# Reshaping a nanobody against NADH dehydrogenase assembly factor 3

The surface covered by this nanobody combined strands, helices and loops, with hydrophobic side chains lying among charged ones. It belonged to NADH dehydrogenase [ubiquinone] 1 alpha subcomplex assembly factor 3 from Rhodobacterales.

Target sequence, possibly one domain of the protein: MEINEVSFNGQPPVDSYGPGFFRVSNIIHKGALFLTLKGSIDWTGLDDLAAIIENKDDYDVVFIGMGKEISPLPKAISNRLEKAGVPFEVMNSPSACRTYNVLLSEERRVGLAVLPI

Starting nanobody (VHH), 121 residues: DVQLQESGGGSVQAGGSLTLSCTASGLTSNFYRLGWYRQAPGKERELIATIFPRGTTLYKDSVQGRFIITRDNTGDNTKSTVTLQMNRLKPEDTAVYYCNTFDMLYGEHTWGQGTRVTVSS

Predicted complex (target, then binder):
Amino acid sequence: MEINEVSFNGQPPVDSYGPGFFRVSNIIHKGALFLTLKGSIDWTGLDDLAAIIENKDDYDVVFIGMGKEISPLPKAISNRLEKAGVPFEVMNSPSACRTYNVLLSEERRVGLAVLPI
Amino acid sequence: DVQLQESGGGSVQAGGSLTLSCTASGLTSNFYRLGWYRQAPGKERELIATIFPRGTTLYKDSVQGRFIITRDNTGDNTKSTVTLQMNRLKPEDTAVYYCNTFDMLYGEHTWGQGTRVTVSS
Repeated sequence: MEINEVSFNGQPPVDSYGPGFFRVSNIIHKGALFLTLKGSIDWTGLDDLAAIIENKDDYDVVFIGMGKEISPLPKAISNRLEKAGVPFEVMNSPSACRTYNVLLSEERRVGLAVLPI
Repeated sequence: DVQLQESGGGSVQAGGSLTLSCTASGLTSNFYRLGWYRQAPGKERELIATIFPRGTTLYKDSVQGRFIITRDNTGDNTKSTVTLQMNRLKPEDTAVYYCNTFDMLYGEHTWGQGTRVTVSS
């Protein structure tokens, strides 16, 4: 059976997004979204760093999308992630989704934690 | 426009080492992922090593622990040099290796011309 290049080991890509939502596996997820090899999790956003930290062994990097515009991650948050040994990269949410899909299609272990646009 | 200048490559016996180098110029921001892809005959091009703006590195499993990617930026951020140190080379590493930049803001790849690496048993 062929594996779709935008799907790897059952981990879904982001199909599309718009104001306030992400589509994953043809299901609309309102609000923030957290994806790992374990699937999609409704994630309340940057107030829930525990979810990102607890799942750090499921990815070699997590892409953090800060919403519509490029915005730095607050220093307190980046310090907590760094102290916990979480490998992360920060960008706006459209770029995060794109980068996640590209690396997923290249069979890399990646996570996605995105705020809605 | 981003321009890539590749160097390195060649033939080596199994167990040997090679270093590939690539200078990317014309960078307009700090949001470029740099890396190396390779393509063996009859295969699709595959990502083998990449380095992100924060310094996070990713490797294909088959090269993890043998290959080391590093990047060195100029002070004005218009150039970067990305280097791939390839150690304990195996015949299955034989391929054409392509330097790549990925503009993470716009989703655009820029590719080098390709550098042949041949590993003989």

Residues are numbered sequentially along each chain, not by an antibody scheme. At the start, the binder's CDR2 lay across target V61, F63, E89 and L103, CDR1 and CDR3 met target I70, and the framework reached target E106 and R108. All structures and binding effects here were computed, not measured in a laboratory. Each round made one change to the parent sequence, the best design up to that point.

## Round 1: G107T

G107, in the binder's CDR3, only grazed target R98. Grafting G107T onto the parent sequence improved its predicted grip, and the change was kept. The threonine hydrogen-bonded to R98, while binder F102 and M104 gained packing on target V102 and T99, respectively. Replacing a flexible glycine may have steadied the loop against this helix.

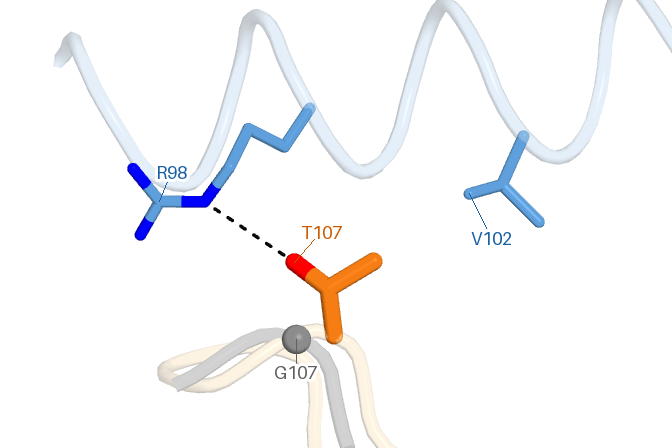
G107T with target R98 and V102, showing the old residue in gray, the new one in orange and the target's residues in blue. Throughout, dashed lines are the polar contacts of just the one model drawn; the text goes by what most predictions agree on, which may be fewer bonds.

## Round 2: M104L

Binder M104, in CDR3, rested against target M91 and T99. With M104L, predicted affinity fell below that of the parent sequence, so methionine stayed. Leucine kept T99 and made a backbone hydrogen bond to target S95, but lost M91. Its shorter, branched side chain probably fitted less well.

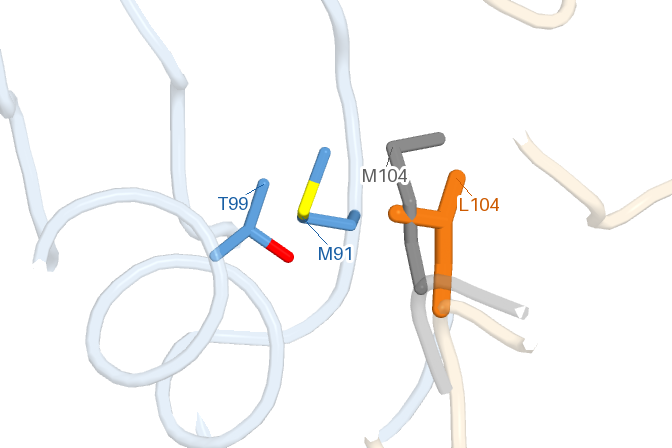
M104L with target M91 and T99.

## Round 3: P53E

Binder P53, in CDR2, made only glancing contact with target E89. Following P53E, the modelled complex showed greatly impaired binding, and the change was dropped. Glutamate hardly touched E89 either, so the contacts explained little. Lost loop rigidity or repulsion between the acids may have been responsible.

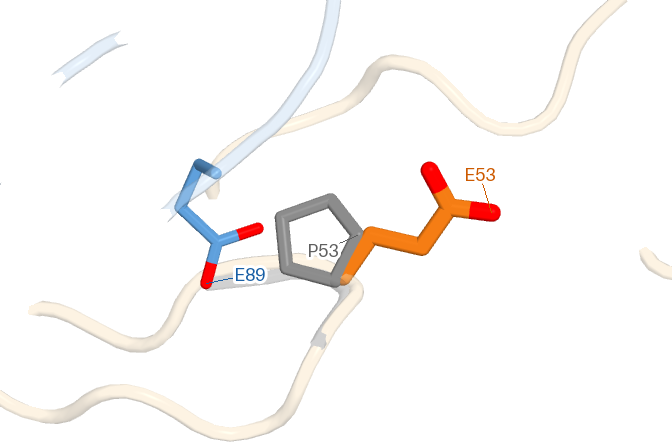
P53E with target E89.

## Round 4: L58Y

Binder L58, in CDR2, lay against target D60 and V61. Following L58Y, the target was predicted to be bound far worse than by the parent sequence, which was retained. Tyrosine leaned on target R108 instead, and binder L47 lost its backbone hydrogen bond to that arginine. The ring was probably too large for leucine's place.

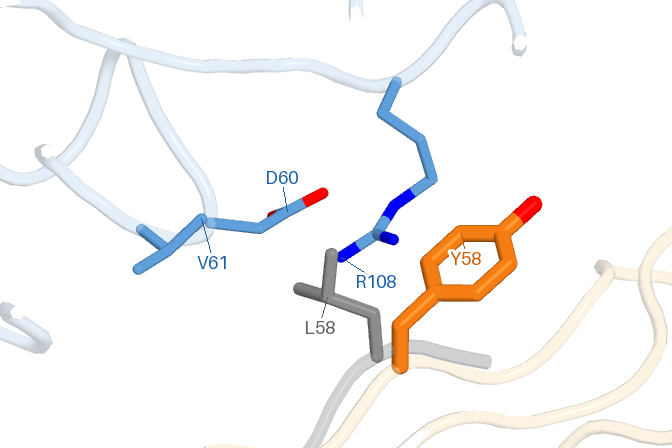
L58Y with target D60, V61 and R108.

## Round 5: F52W

Binder F52, in CDR2, covered a largely hydrophobic patch formed by target V61, F63, E89 and L103. Introducing F52W sharply loosened the predicted grip, and the change was discarded. Tryptophan touched the same residues, but the binder shifted, and its framework residues Y37 and L47 lost hydrogen bonds to target E106 and R108. The extra bulk seemingly fitted only by displacing the framework.

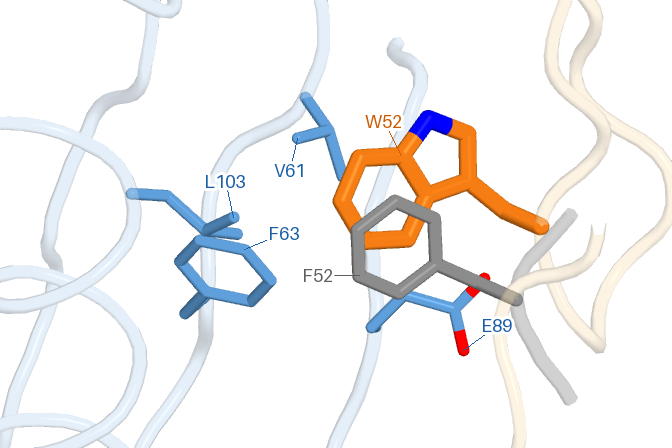
F52W with target V61, F63, E89 and L103.

## Round 6: D103N

Binder D103, in CDR3, had no lasting contact with the target. With D103N, predicted affinity improved over the parent sequence, and the change was carried forward. Asparagine made no lasting contact either, and binder L58 lost its packing on target V61, so the contacts did not account for the gain. Removing a negative charge may have suited the loop or the partly acidic site.

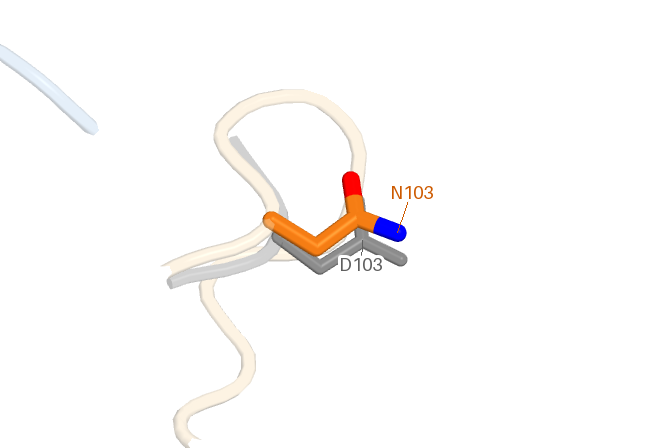
D103N, with no target residue near enough to draw.

## Round 7: F52M

Binder F52 still sat on target V61, F63, E89 and L103. Following F52M, the modelled complex showed essentially unchanged binding, and the parent sequence stood. Methionine touched only F63 and E89, while binder P53 settled against E89. An aromatic ring was apparently dispensable here.

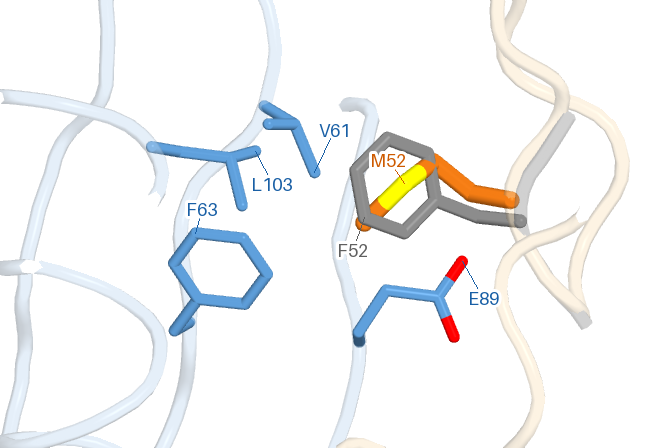
F52M with target V61, F63, E89 and L103.

## Round 8: L105E

Binder L105, in CDR3, touched target I70, and its backbone hydrogen-bonded to target S95 and R98. After L105E, the target was expected to be bound less well, so leucine stayed. Of those contacts, glutamate preserved only the bond to R98. A carboxylate was probably a poor partner for the hydrophobic I70.

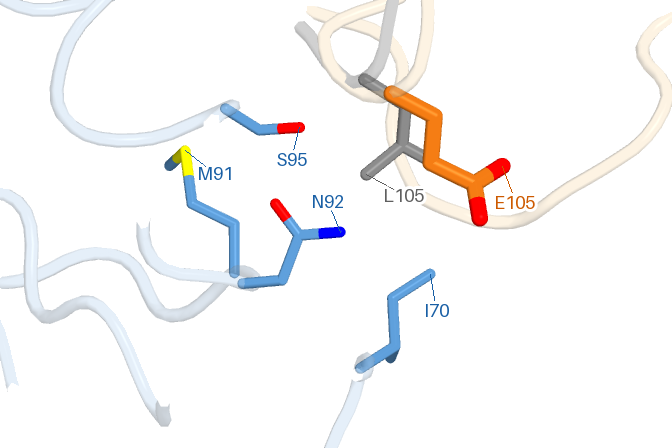
L105E with target I70, M91, N92 and S95.

## Round 9: F31M

Binder F31, in CDR1, spanned target I70 and M91. Grafting F31M onto the parent sequence left its predicted grip about the same, and the change was not adopted. Methionine held M91 but not I70, and binder M104 gained contact with target E89. A flexible hydrophobic side chain seemed an adequate substitute for the ring.

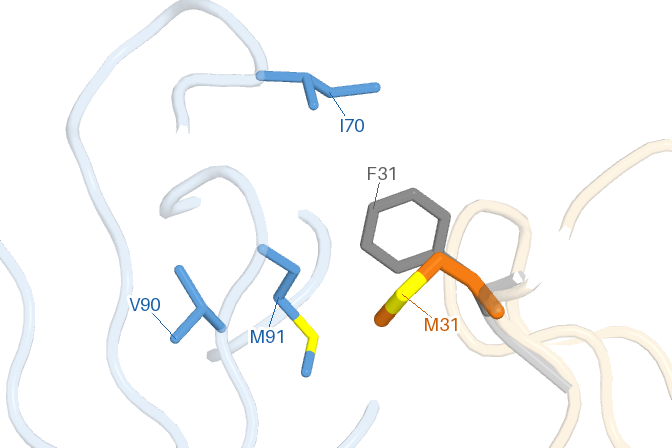
F31M with target I70, V90 and M91.

## Round 10: Y59Q

Binder Y59, in CDR2, just brushed target R108. With Y59Q, computed affinity diminished, and the parent sequence was retained. Glutamine found no stable contact, and target V61 packed against binder L58 in place of F52. These small shifts offered no clear explanation.

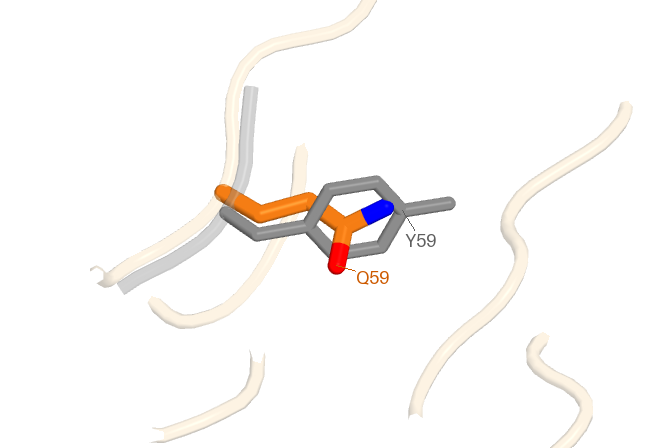
Y59Q, with no target residue near enough to draw.

## Round 11: R54N

Binder R54, in CDR2, formed a salt bridge with target E82, and both packed against and hydrogen-bonded to target F88 and E89. Following R54N, the complex showed much weaker predicted binding, so arginine stayed. Asparagine still hydrogen-bonded to F88 and E89, but the salt bridge and the packing on F88 were gone. Arginine's reach and charge probably supplied what hydrogen bonds alone could not.

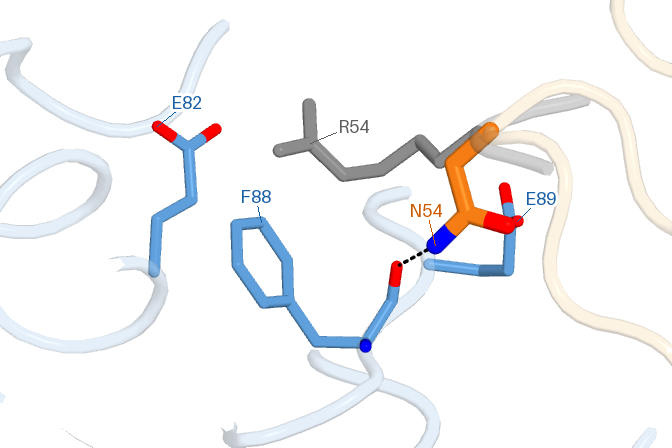
R54N with target E82, F88 and E89.

## Round 12: F31N

Binder F31 still lay against target I70 and M91. Following F31N, the target was predicted to be bound worse than by the parent sequence, and the change was dropped. Asparagine held neither residue. Since methionine had been tolerated, the position appeared to need a hydrophobic side chain long enough to reach M91.

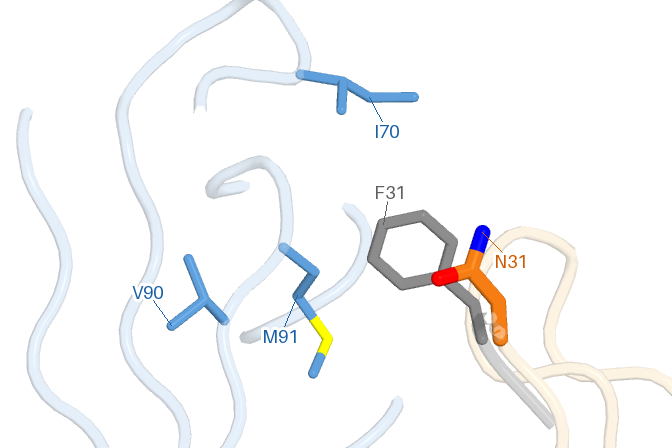
F31N with target I70, V90 and M91.

## Round 13: F52L

The ring of binder F52 contacted target V61, F63, E89 and L103. Introducing F52L tightened the predicted grip, and this variant became the parent sequence. Leucine touched V61 and E89, while binder R33, P53 and L58 gained packing on target L103, E89 and V61, respectively. A compact, branched hydrophobe may have let its neighbours settle closer, consistent with methionine's neutral result and tryptophan's large penalty.

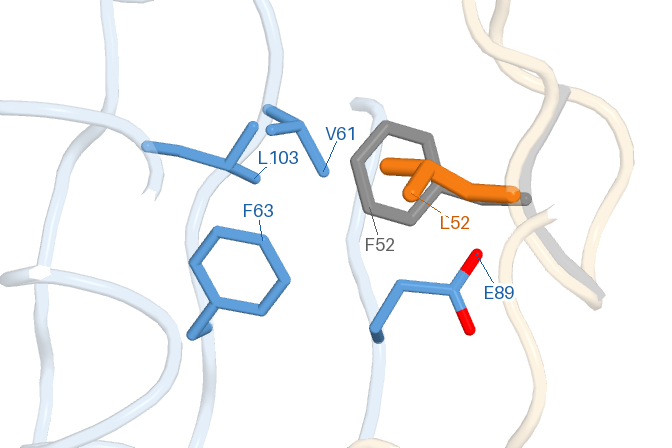
F52L with target V61, F63, E89 and L103.

## Round 14: M104L

Binder M104 now packed against target M91 and T99, with a backbone hydrogen bond to T99. With M104L, predicted affinity again diminished, and methionine was retained. This time leucine kept M91 and the backbone bond but lost the packing on T99, and binder T107 lost its hydrogen bond to target R98. In both backgrounds, leucine seemed unable to span M91 and T99 together.

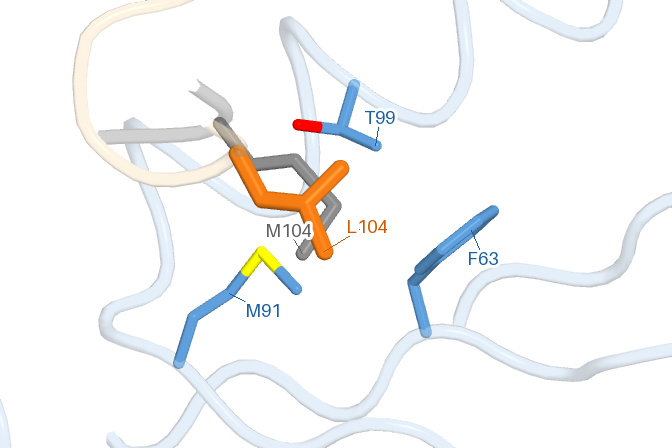
M104L with target F63, M91 and T99.

## Round 15: L52R

Binder L52 rested on target V61 and E89. Following L52R, the modelled complex showed severely impaired binding, and the change was discarded. The nanobody docked differently, with the arginine hydrogen-bonding to the backbone of target Q11, touching target L104 and forming a salt bridge with target E107. The original patch probably could not accommodate a long, charged side chain.

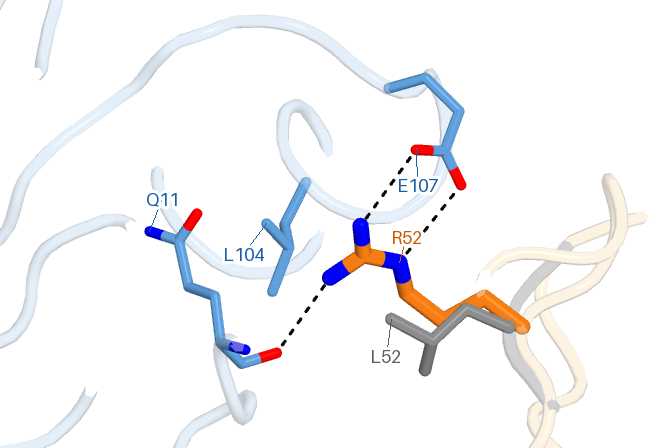
L52R with target Q11, L104 and E107, the old binder superimposed on the new pose.

## Round 16: Y106N

Binder Y106, in CDR3, made no persistent contact with the target. After Y106N, the target was expected to be bound about as well as by the parent sequence, which stayed in place. Asparagine was likewise uninvolved. Binder T107 lost its hydrogen bond to target R98 at no evident cost, suggesting that this bond alone did not explain the gain in round 1.

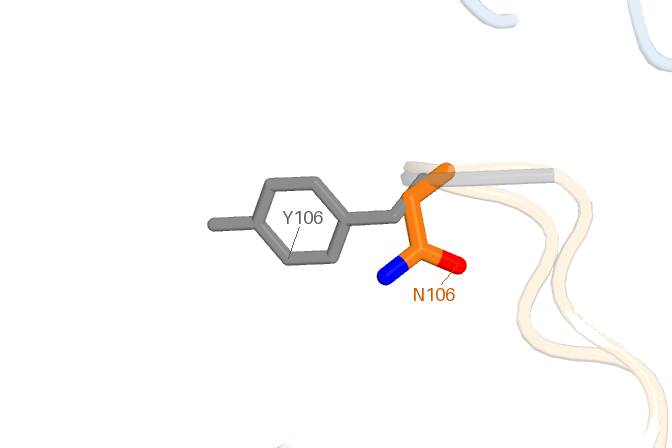
Y106N, with no target residue near enough to draw.

## Round 17: R33A

Binder R33, in CDR1, lay against target L103 and formed a salt bridge with target E106. Grafting R33A onto the parent sequence improved its predicted grip, and the change was kept. Alanine made no stable contact. In the binder's framework, L47 gained a backbone hydrogen bond to E106, while Y37 lost its hold on that residue. Removing the bulky arginine may have let the framework sit more favorably, outweighing the lost salt bridge.

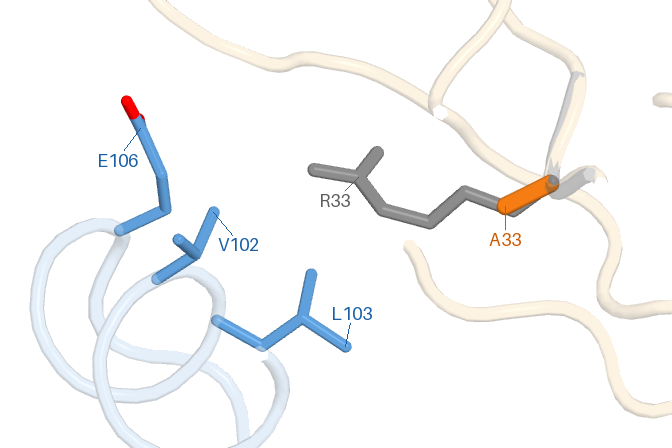
R33A with target V102, L103 and E106.

## Round 18: Y59E

Binder Y59 now made a backbone hydrogen bond to target R108. With Y59E, predicted affinity stayed near that of the parent sequence, and the change was not adopted. Glutamate only grazed R108, but binder I48 gained a backbone bond to it and binder L58 reached target L103. These contacts, or attraction to the arginine, may have offset a loss like that seen with glutamine, although the parent sequences differed.

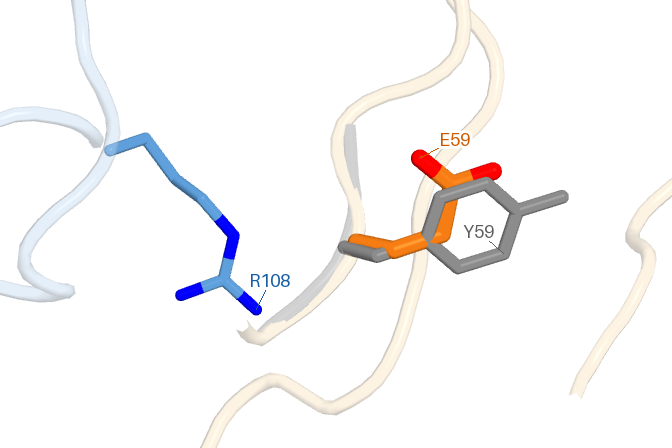
Y59E with target R108.

## Round 19: L58K

Binder L58 sat against target D60 and V61. Following L58K, the complex showed far poorer predicted binding, so leucine stayed. Lysine formed a salt bridge with D60 but lost V61, and binder L47 lost its backbone bonds to target E106 and R108. As with tyrosine, giving up V61 and disturbing the framework probably cost more than the new contacts returned.

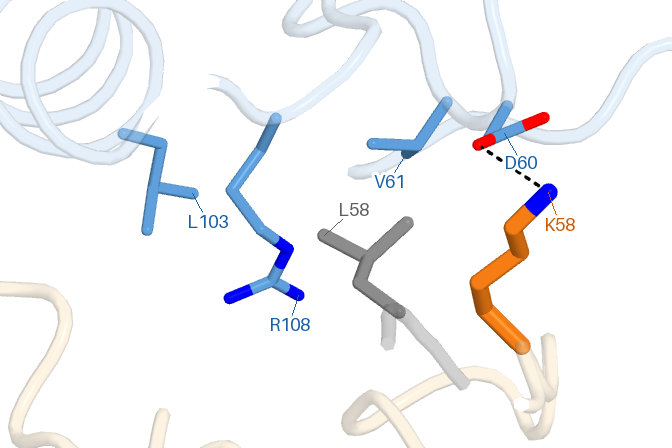
L58K with target D60, V61, L103 and R108.

## The resulting design

The best design came from round 17 and combined R33A, F52L, D103N and G107T. It was predicted to bind far better than the starting nanobody, and its interface was modelled with confidence.

Final sequence: DVQLQESGGGSVQAGGSLTLSCTASGLTSNFYALGWYRQAPGKERELIATILPRGTTLYKDSVQGRFIITRDNTGDNTKSTVTLQMNRLKPEDTAVYYCNTFNMLYTEHTWGQGTRVTVSS

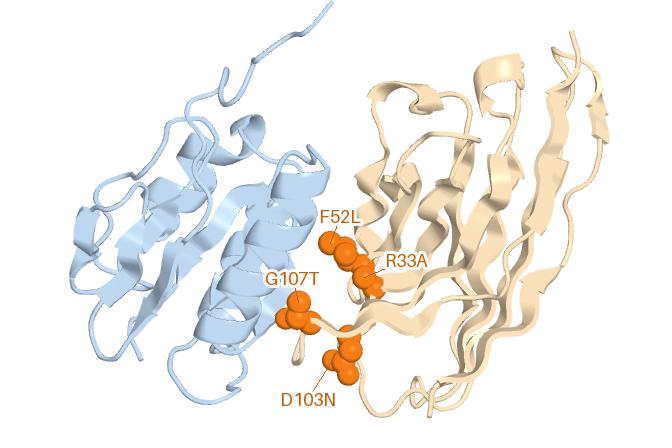
The whole final complex, with the target in pale blue, the binder in pale orange and the side chains that differ from the start as orange spheres.

## What this target wants from a binder

In the binder's CDR2, the predictions favored a compact hydrophobe at position 52, best of all leucine, over target V61, F63 and E89. They also favored proline at 53, arginine at 54 to reach target E82 and F88, and leucine at 58 against target D60 and V61.

In CDR1, they favored a sizeable hydrophobe at 31 against target M91, and alanine over arginine at 33. In CDR3, they favored methionine at 104 to span target M91 and T99, leucine at 105 beside target I70, threonine at 107 near target R98, and neutral asparagine over aspartate at 103.

The predictions argued against tryptophan or arginine at binder position 52, tyrosine or lysine at 58, glutamate at 53 or 105, asparagine at 31 or 54, glutamine at 59 and leucine at 104. Several large losses coincided with breaking the backbone bond between binder L47 and target R108. Overall, they favored well-fitted hydrophobic packing and a seated framework over new salt bridges made at their expense.